The target was the iron-sulfur cluster assembly accessory protein from Hyphomicrobiales.

Target sequence: MNFTITPAAEKFVRLMLRADGGATSGFRLAVTPGGCSGLSADIAVLPAPSAGDAIVERNGVRFFLPAESRLLLDGVTIDFADTPAQTGLVFRDPKARSCSSHG

Starting antibody Fv, numbered sequentially along each chain: VH: QVQLVQSGAEVKKPGASVKVSCKASGYNLDDAILNWVRQATGQGLEWMGWIILGSFNSGYAQKFQGRVTMTRNTSISTAYMELSSLRSEDTAVYYCARLSDYEDETALQYWGQGTTVTVSS VL: QSVLTQPPSVSAAPGQKVTISCSGSSSNIGIRGVSWYQQLPGTAPKLLIYDNSKRASGIPDRFSGSKSGTSATLGITGLQTGDEADYYCGTKDTGEDPGYVFGGGTKLTVL

All structures and binding effects described here were predicted by computation, and none was measured.

## Trial 1: heavy Ile33

The first swap put glutamate in place of heavy Ile33, a CDR-H1 residue that rested against Leu15, Arg18 and Ala19 on a target helix. Predicted binding was far weaker, and the starting design remained the template, the best design so far. The variant could not be placed reliably on the target. Despite the nearby arginine, a carboxylate was probably too costly to bury against leucine and alanine.

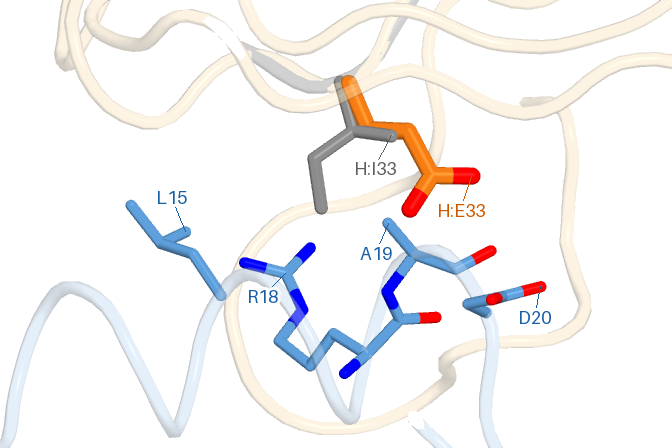
Glutamate (orange) in place of heavy Ile33 (gray), overlaid on the template's pose, with target Leu15, Arg18, Ala19 and Asp20 in blue. In every panel, a dashed line is a polar contact in that particular model; the text goes by what most predictions agree on, which may be fewer bonds.

## Trial 2: heavy Asn57

Tyrosine was tried in place of heavy Asn57, which lay in CDR-H2 against target Phe12 and Met16. Predicted affinity was about the same, and the swap was not kept. Tyrosine retained both partners and reached target Ile43, while light Thr94 met target Pro47. The added contact brought no evident benefit.

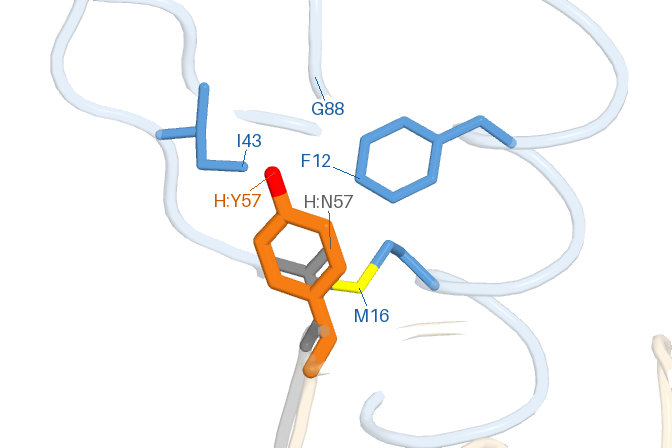
Tyrosine in place of heavy Asn57, with target Phe12, Met16, Ile43 and Gly88.

## Trial 3: light Lys92

In CDR-L3, arginine went in place of light Lys92, which hydrogen-bonded to the backbone of target Arg18 and Ala19. The variant was expected to be a weaker binder and was set aside. Its position on the target was uncertain. Since the charge was preserved, the broader guanidinium group may have fitted this template less well than lysine's compact amine.

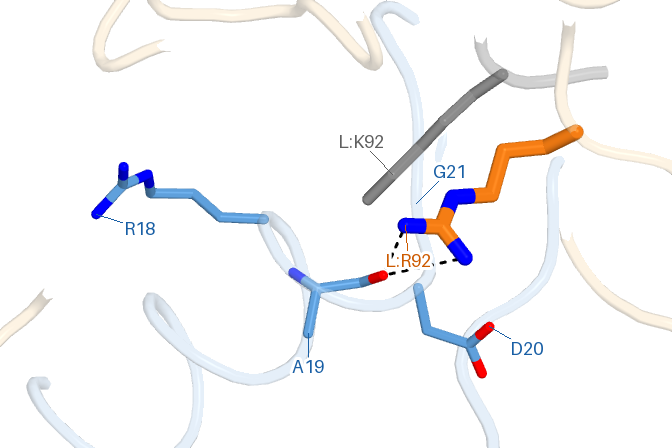
Arginine in place of light Lys92, with target Arg18, Ala19, Asp20 and Gly21.

## Trial 4: heavy Glu105

This trial put arginine in place of heavy Glu105, a CDR-H3 residue that only grazed target Arg18. Predicted affinity was much lower, so glutamate stayed. No dependable model of the complex emerged, but repulsion between the two arginines was a plausible cause. Charges act over a distance, so even a residue with little direct contact can matter.

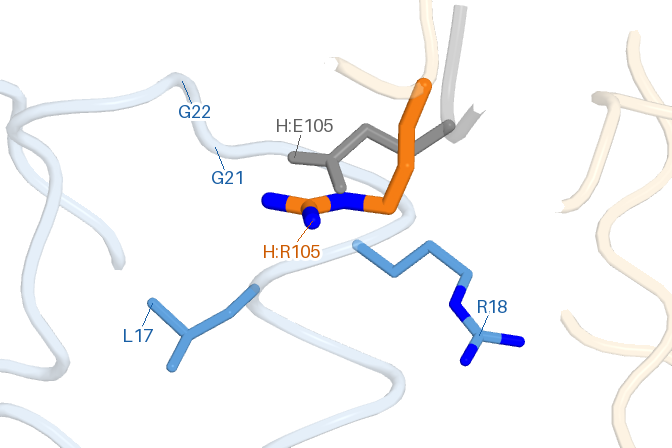
Arginine in place of heavy Glu105, with target Leu17, Arg18, Gly21 and Gly22.

## Trial 5: heavy Phe56

Valine took the place of heavy Phe56, which brushed target Thr87 from CDR-H2. Predicted binding was essentially unchanged, and the template stood. Valine settled against Thr87, and the aromatic ring had apparently offered little that a smaller side chain could not.

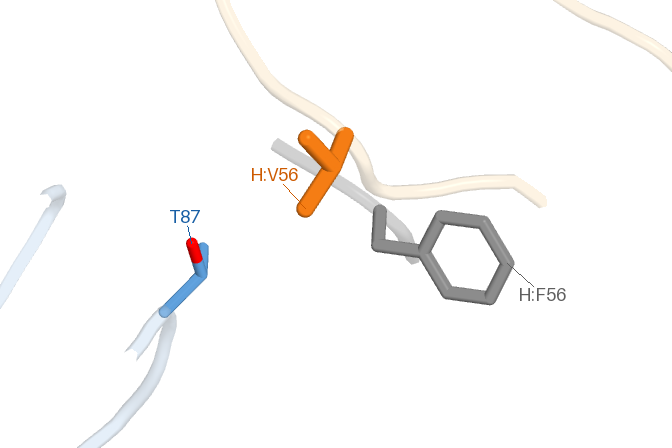
Valine in place of heavy Phe56, with target Thr87.

## Trial 6: heavy Ile33

Valine was put in place of heavy Ile33, the residue lying on target Leu15, Arg18 and Ala19. Predicted binding was weaker, and isoleucine was retained. The new contacts could not be assigned with confidence. Valine is nonpolar like isoleucine but a carbon shorter, so together with the glutamate result this suggested that the site needed both hydrophobic character and enough bulk to reach the helix.

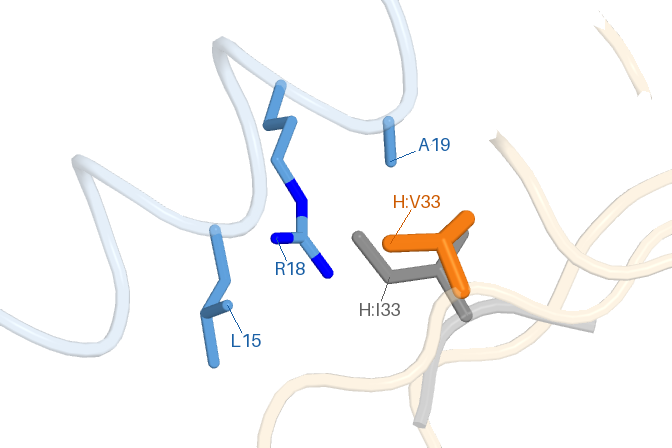
Valine in place of heavy Ile33, with target Leu15, Arg18 and Ala19.

## Trial 7: light Lys92

The next swap was tyrosine in place of light Lys92, the hydrogen-bond donor to the backbone of target Arg18 and Ala19. Predicted affinity was lower, and the swap was dropped. The modelled complex was too uncertain to interpret. A rigid, neutral ring probably could not approach the backbone carbonyls as lysine's flexible, charged arm did.

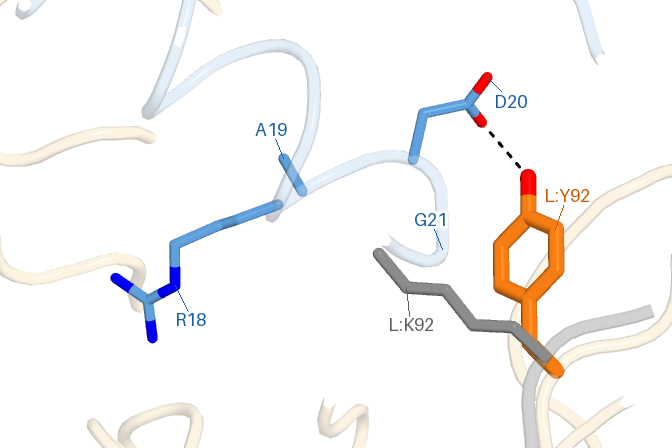
Tyrosine in place of light Lys92, with target Arg18, Ala19, Asp20 and Gly21.

## Trial 8: heavy Ser55

In CDR-H2, tyrosine went in place of heavy Ser55, which made only glancing contact with target Phe12. Predicted binding was stronger, and this variant became the template. The ring lay against target Phe12 and Leu15 on the helix and Phe80 on a strand. It most likely covered a hydrophobic patch that serine had been too small to span.

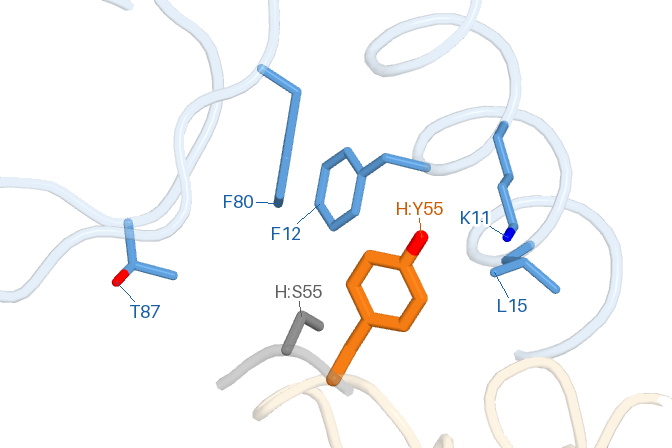
Tyrosine in place of heavy Ser55, with target Lys11, Phe12, Leu15, Phe80 and Thr87.

## Trial 9: heavy Asn57

Aspartate was tried in place of heavy Asn57, which still touched target Phe12 and Met16. The result was expected to be a weaker binder than the template and was not kept. Aspartate met the same residues. With shape nearly unchanged, the likely penalty was that of holding a charge beside nonpolar side chains.

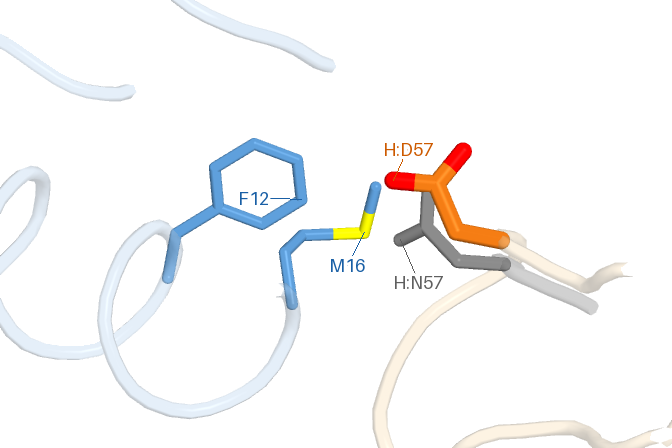
Aspartate in place of heavy Asn57, with target Phe12 and Met16.

## Trial 10: heavy Tyr55

This trial put lysine in place of heavy Tyr55, whose ring contacted target Phe12, Leu15 and Phe80. Predicted affinity was lower, so tyrosine stayed. Lysine held on to Phe80 alone. Like serine, it seemed to lack the broad surface needed to cover the whole patch.

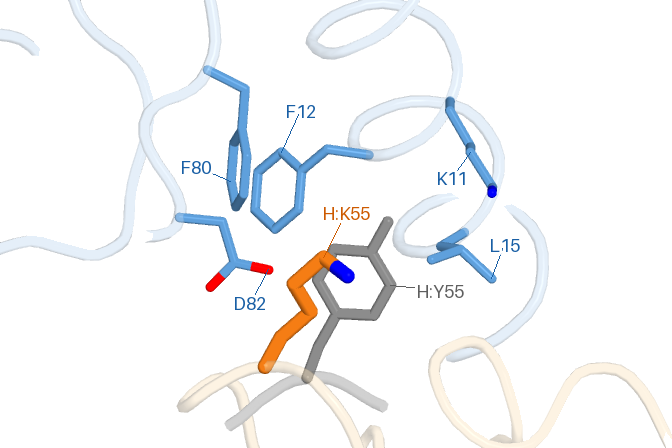
Lysine in place of heavy Tyr55, with target Lys11, Phe12, Leu15, Phe80 and Asp82.

## Trial 11: heavy Leu99

Tyrosine took the place of heavy Leu99, a CDR-H3 residue just within reach of target Arg18. Predicted binding hardly moved, and the template kept leucine. Tyrosine also only skimmed Arg18. Hydrogen bonds involving backbone atoms appeared between heavy Trp50 and target Ala19 and between heavy Glu105 and target Arg18, without apparent net gain.

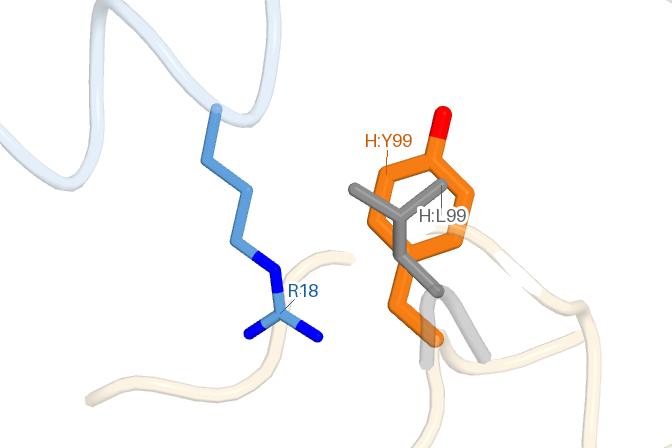
Tyrosine in place of heavy Leu99, with target Arg18.

## Trial 12: heavy Ile52

Valine was put in place of heavy Ile52, which sat in CDR-H2 against target Leu15 and Ala19. The variant was expected to be a far weaker binder and was discarded. Valine scarcely reached target Leu15, Met16 and Ala19, and heavy Trp50 lost its contact with Met16. Removing a single carbon appeared to loosen the packing along the helix, even beyond the altered residue.

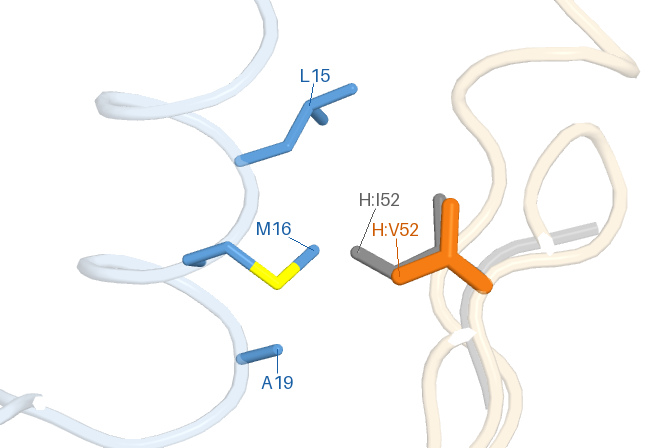
Valine in place of heavy Ile52, with target Leu15, Met16 and Ala19.

## Trial 13: heavy Asn57

The next swap was leucine in place of heavy Asn57, beside target Phe12 and Met16. Predicted binding was weaker, and asparagine remained. Leucine touched the same pair, so the contacts did not explain the loss. Given that aspartate had also hurt and tyrosine had been neutral on the earlier template, neither size nor hydrophobicity alone seemed to govern this position.

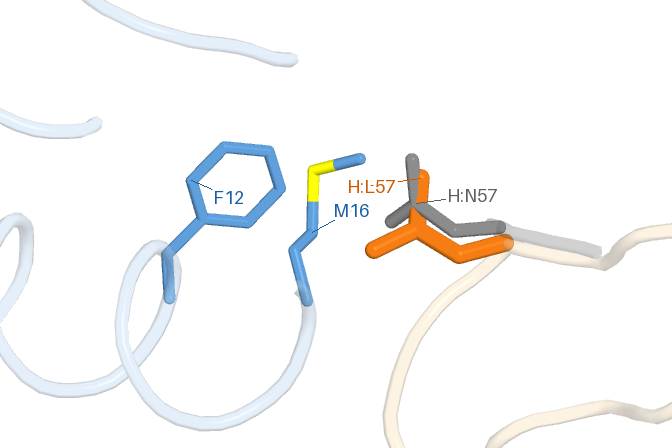
Leucine in place of heavy Asn57, with target Phe12 and Met16.

## Trial 14: light Lys92

Arginine again went in place of light Lys92, which in the template carrying heavy Tyr55 bonded to the backbone of target Arg18, Ala19 and Gly21. Predicted affinity was about level, and lysine was kept. Arginine bonded to the backbone of Ala19 and Gly21 and leaned on target Asp20. Heavy Trp50 gained a hydrogen bond to the Ala19 backbone, and heavy Phe56 met target Gly88. The contrast with trial 3 suggested that tolerance for arginine depended on the rest of the interface.

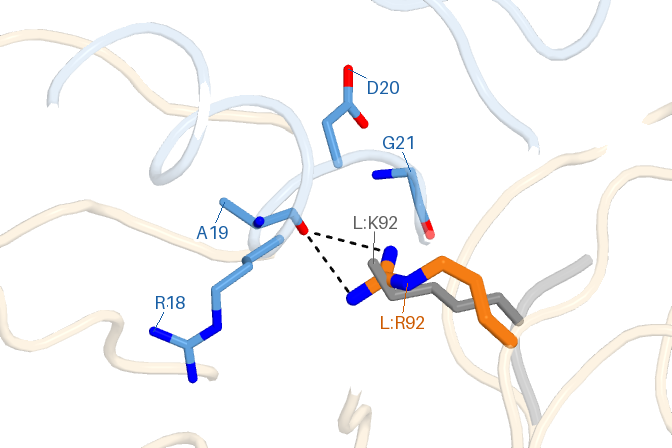
Arginine in place of light Lys92, with target Arg18, Ala19, Asp20 and Gly21.

## Trial 15: heavy Phe56

Proline was tried in place of heavy Phe56, which by now rested on target Thr87. Predicted affinity was higher, and the swap joined heavy Tyr55 in the template. Proline also rested on Thr87, while light Lys92 lost its bond to the backbone of target Ala19, so the contacts did not account for the gain. As valine had made no difference earlier, proline may have helped by stiffening the loop rather than simply by being smaller.

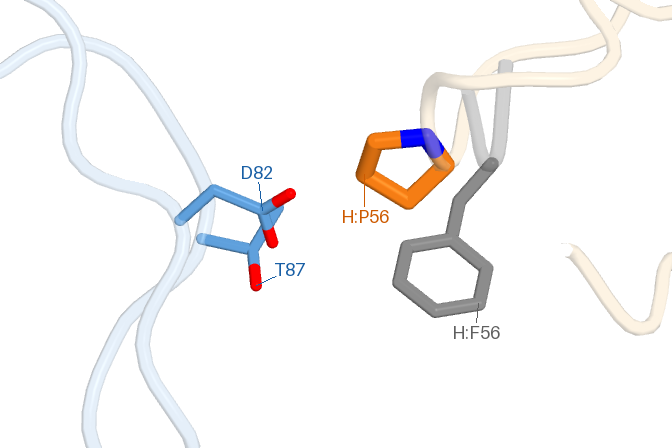
Proline in place of heavy Phe56, with target Asp82 and Thr87.

## Trial 16: heavy Asp31

In CDR-H1, valine took the place of heavy Asp31, which formed a salt bridge with target Lys11 and touched Leu15. Predicted binding was much as before, and the template was left alone. Valine kept the Leu15 contact, and neighbouring heavy Asp30 took up a salt bridge with Lys11, which probably made up for the lost one.

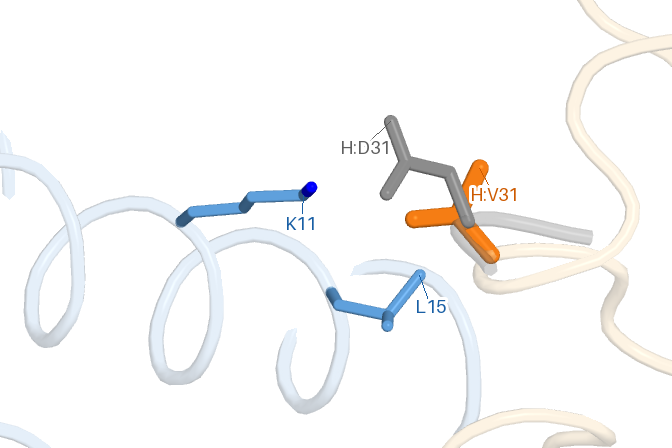
Valine in place of heavy Asp31, with target Lys11 and Leu15.

## Trial 17: light Arg32

This trial put asparagine in place of light Arg32, a CDR-L1 residue lying against target Gly22. The variant was expected to be a stronger binder and became the template. Asparagine hydrogen-bonded to the backbone of target Ala23. Light Lys92 regained its bond to target Ala19, and heavy Glu105 gained a backbone hydrogen bond with target Arg18. The short amide may have suited the exposed backbone of the target loop and let nearby residues settle closer.

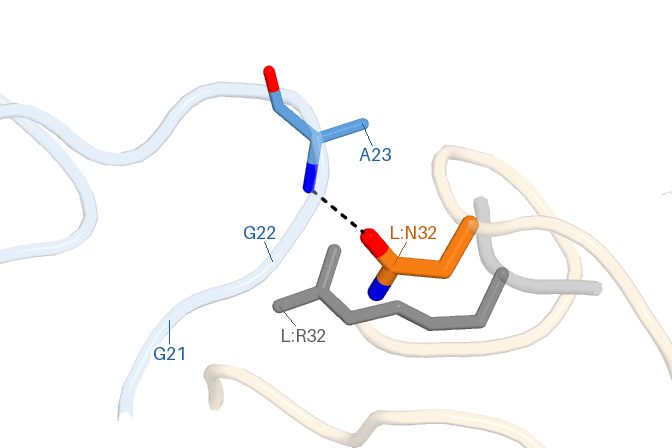
Asparagine in place of light Arg32, with target Gly21, Gly22 and Ala23.

## What the predictions favored

The best design carried tyrosine in place of heavy Ser55, proline in place of heavy Phe56 and asparagine in place of light Arg32. Its interface was modelled with confidence, and its predicted binding was far stronger than that of the starting design.

Final sequence: VH: QVQLVQSGAEVKKPGASVKVSCKASGYNLDDAILNWVRQATGQGLEWMGWIILGYPNSGYAQKFQGRVTMTRNTSISTAYMELSSLRSEDTAVYYCARLSDYEDETALQYWGQGTTVTVSS VL: QSVLTQPPSVSAAPGQKVTISCSGSSSNIGINGVSWYQQLPGTAPKLLIYDNSKRASGIPDRFSGSKSGTSATLGITGLQTGDEADYYCGTKDTGEDPGYVFGGGTKLTVL

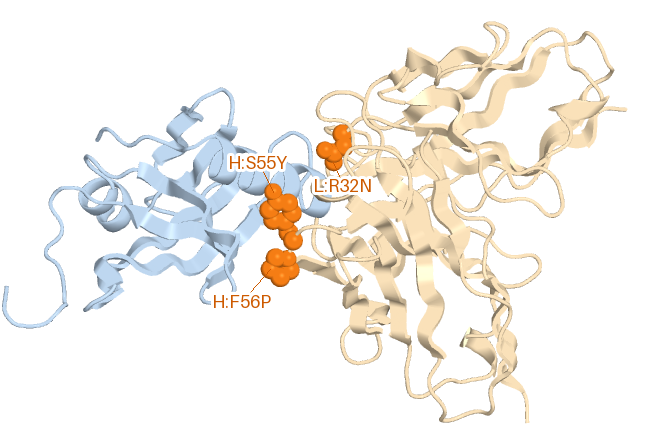
The whole final complex, with the target pale blue, the antibody pale orange and the side chains that differ from the start as orange spheres.

The predictions favored close nonpolar packing on the target helix around Phe12, Leu15, Met16 and Ala19. Heavy Ile33 and Ile52 supplied it alongside heavy Trp50, which was never varied, and a tyrosine ring at heavy 55 extended it to target Phe80. Proline did best at heavy 56, and nothing tried at heavy 57 improved on asparagine.

Where the helix gave way to a loop, the predictions favored hydrogen-bond donors facing the target backbone: lysine at light 92, matched by arginine on only one template, and a short amide at light 32. Heavy Ser100 and Glu105 made backbone hydrogen bonds with target Arg18. Target Lys11 could apparently take its acidic partner from either heavy 30 or heavy 31.

The changes to avoid, by these predictions, were shortening either isoleucine, placing an acid at heavy 33 or 57, and reversing the charge of heavy Glu105 near target Arg18, along with lysine at heavy 55, leucine at heavy 57 and tyrosine at light 92.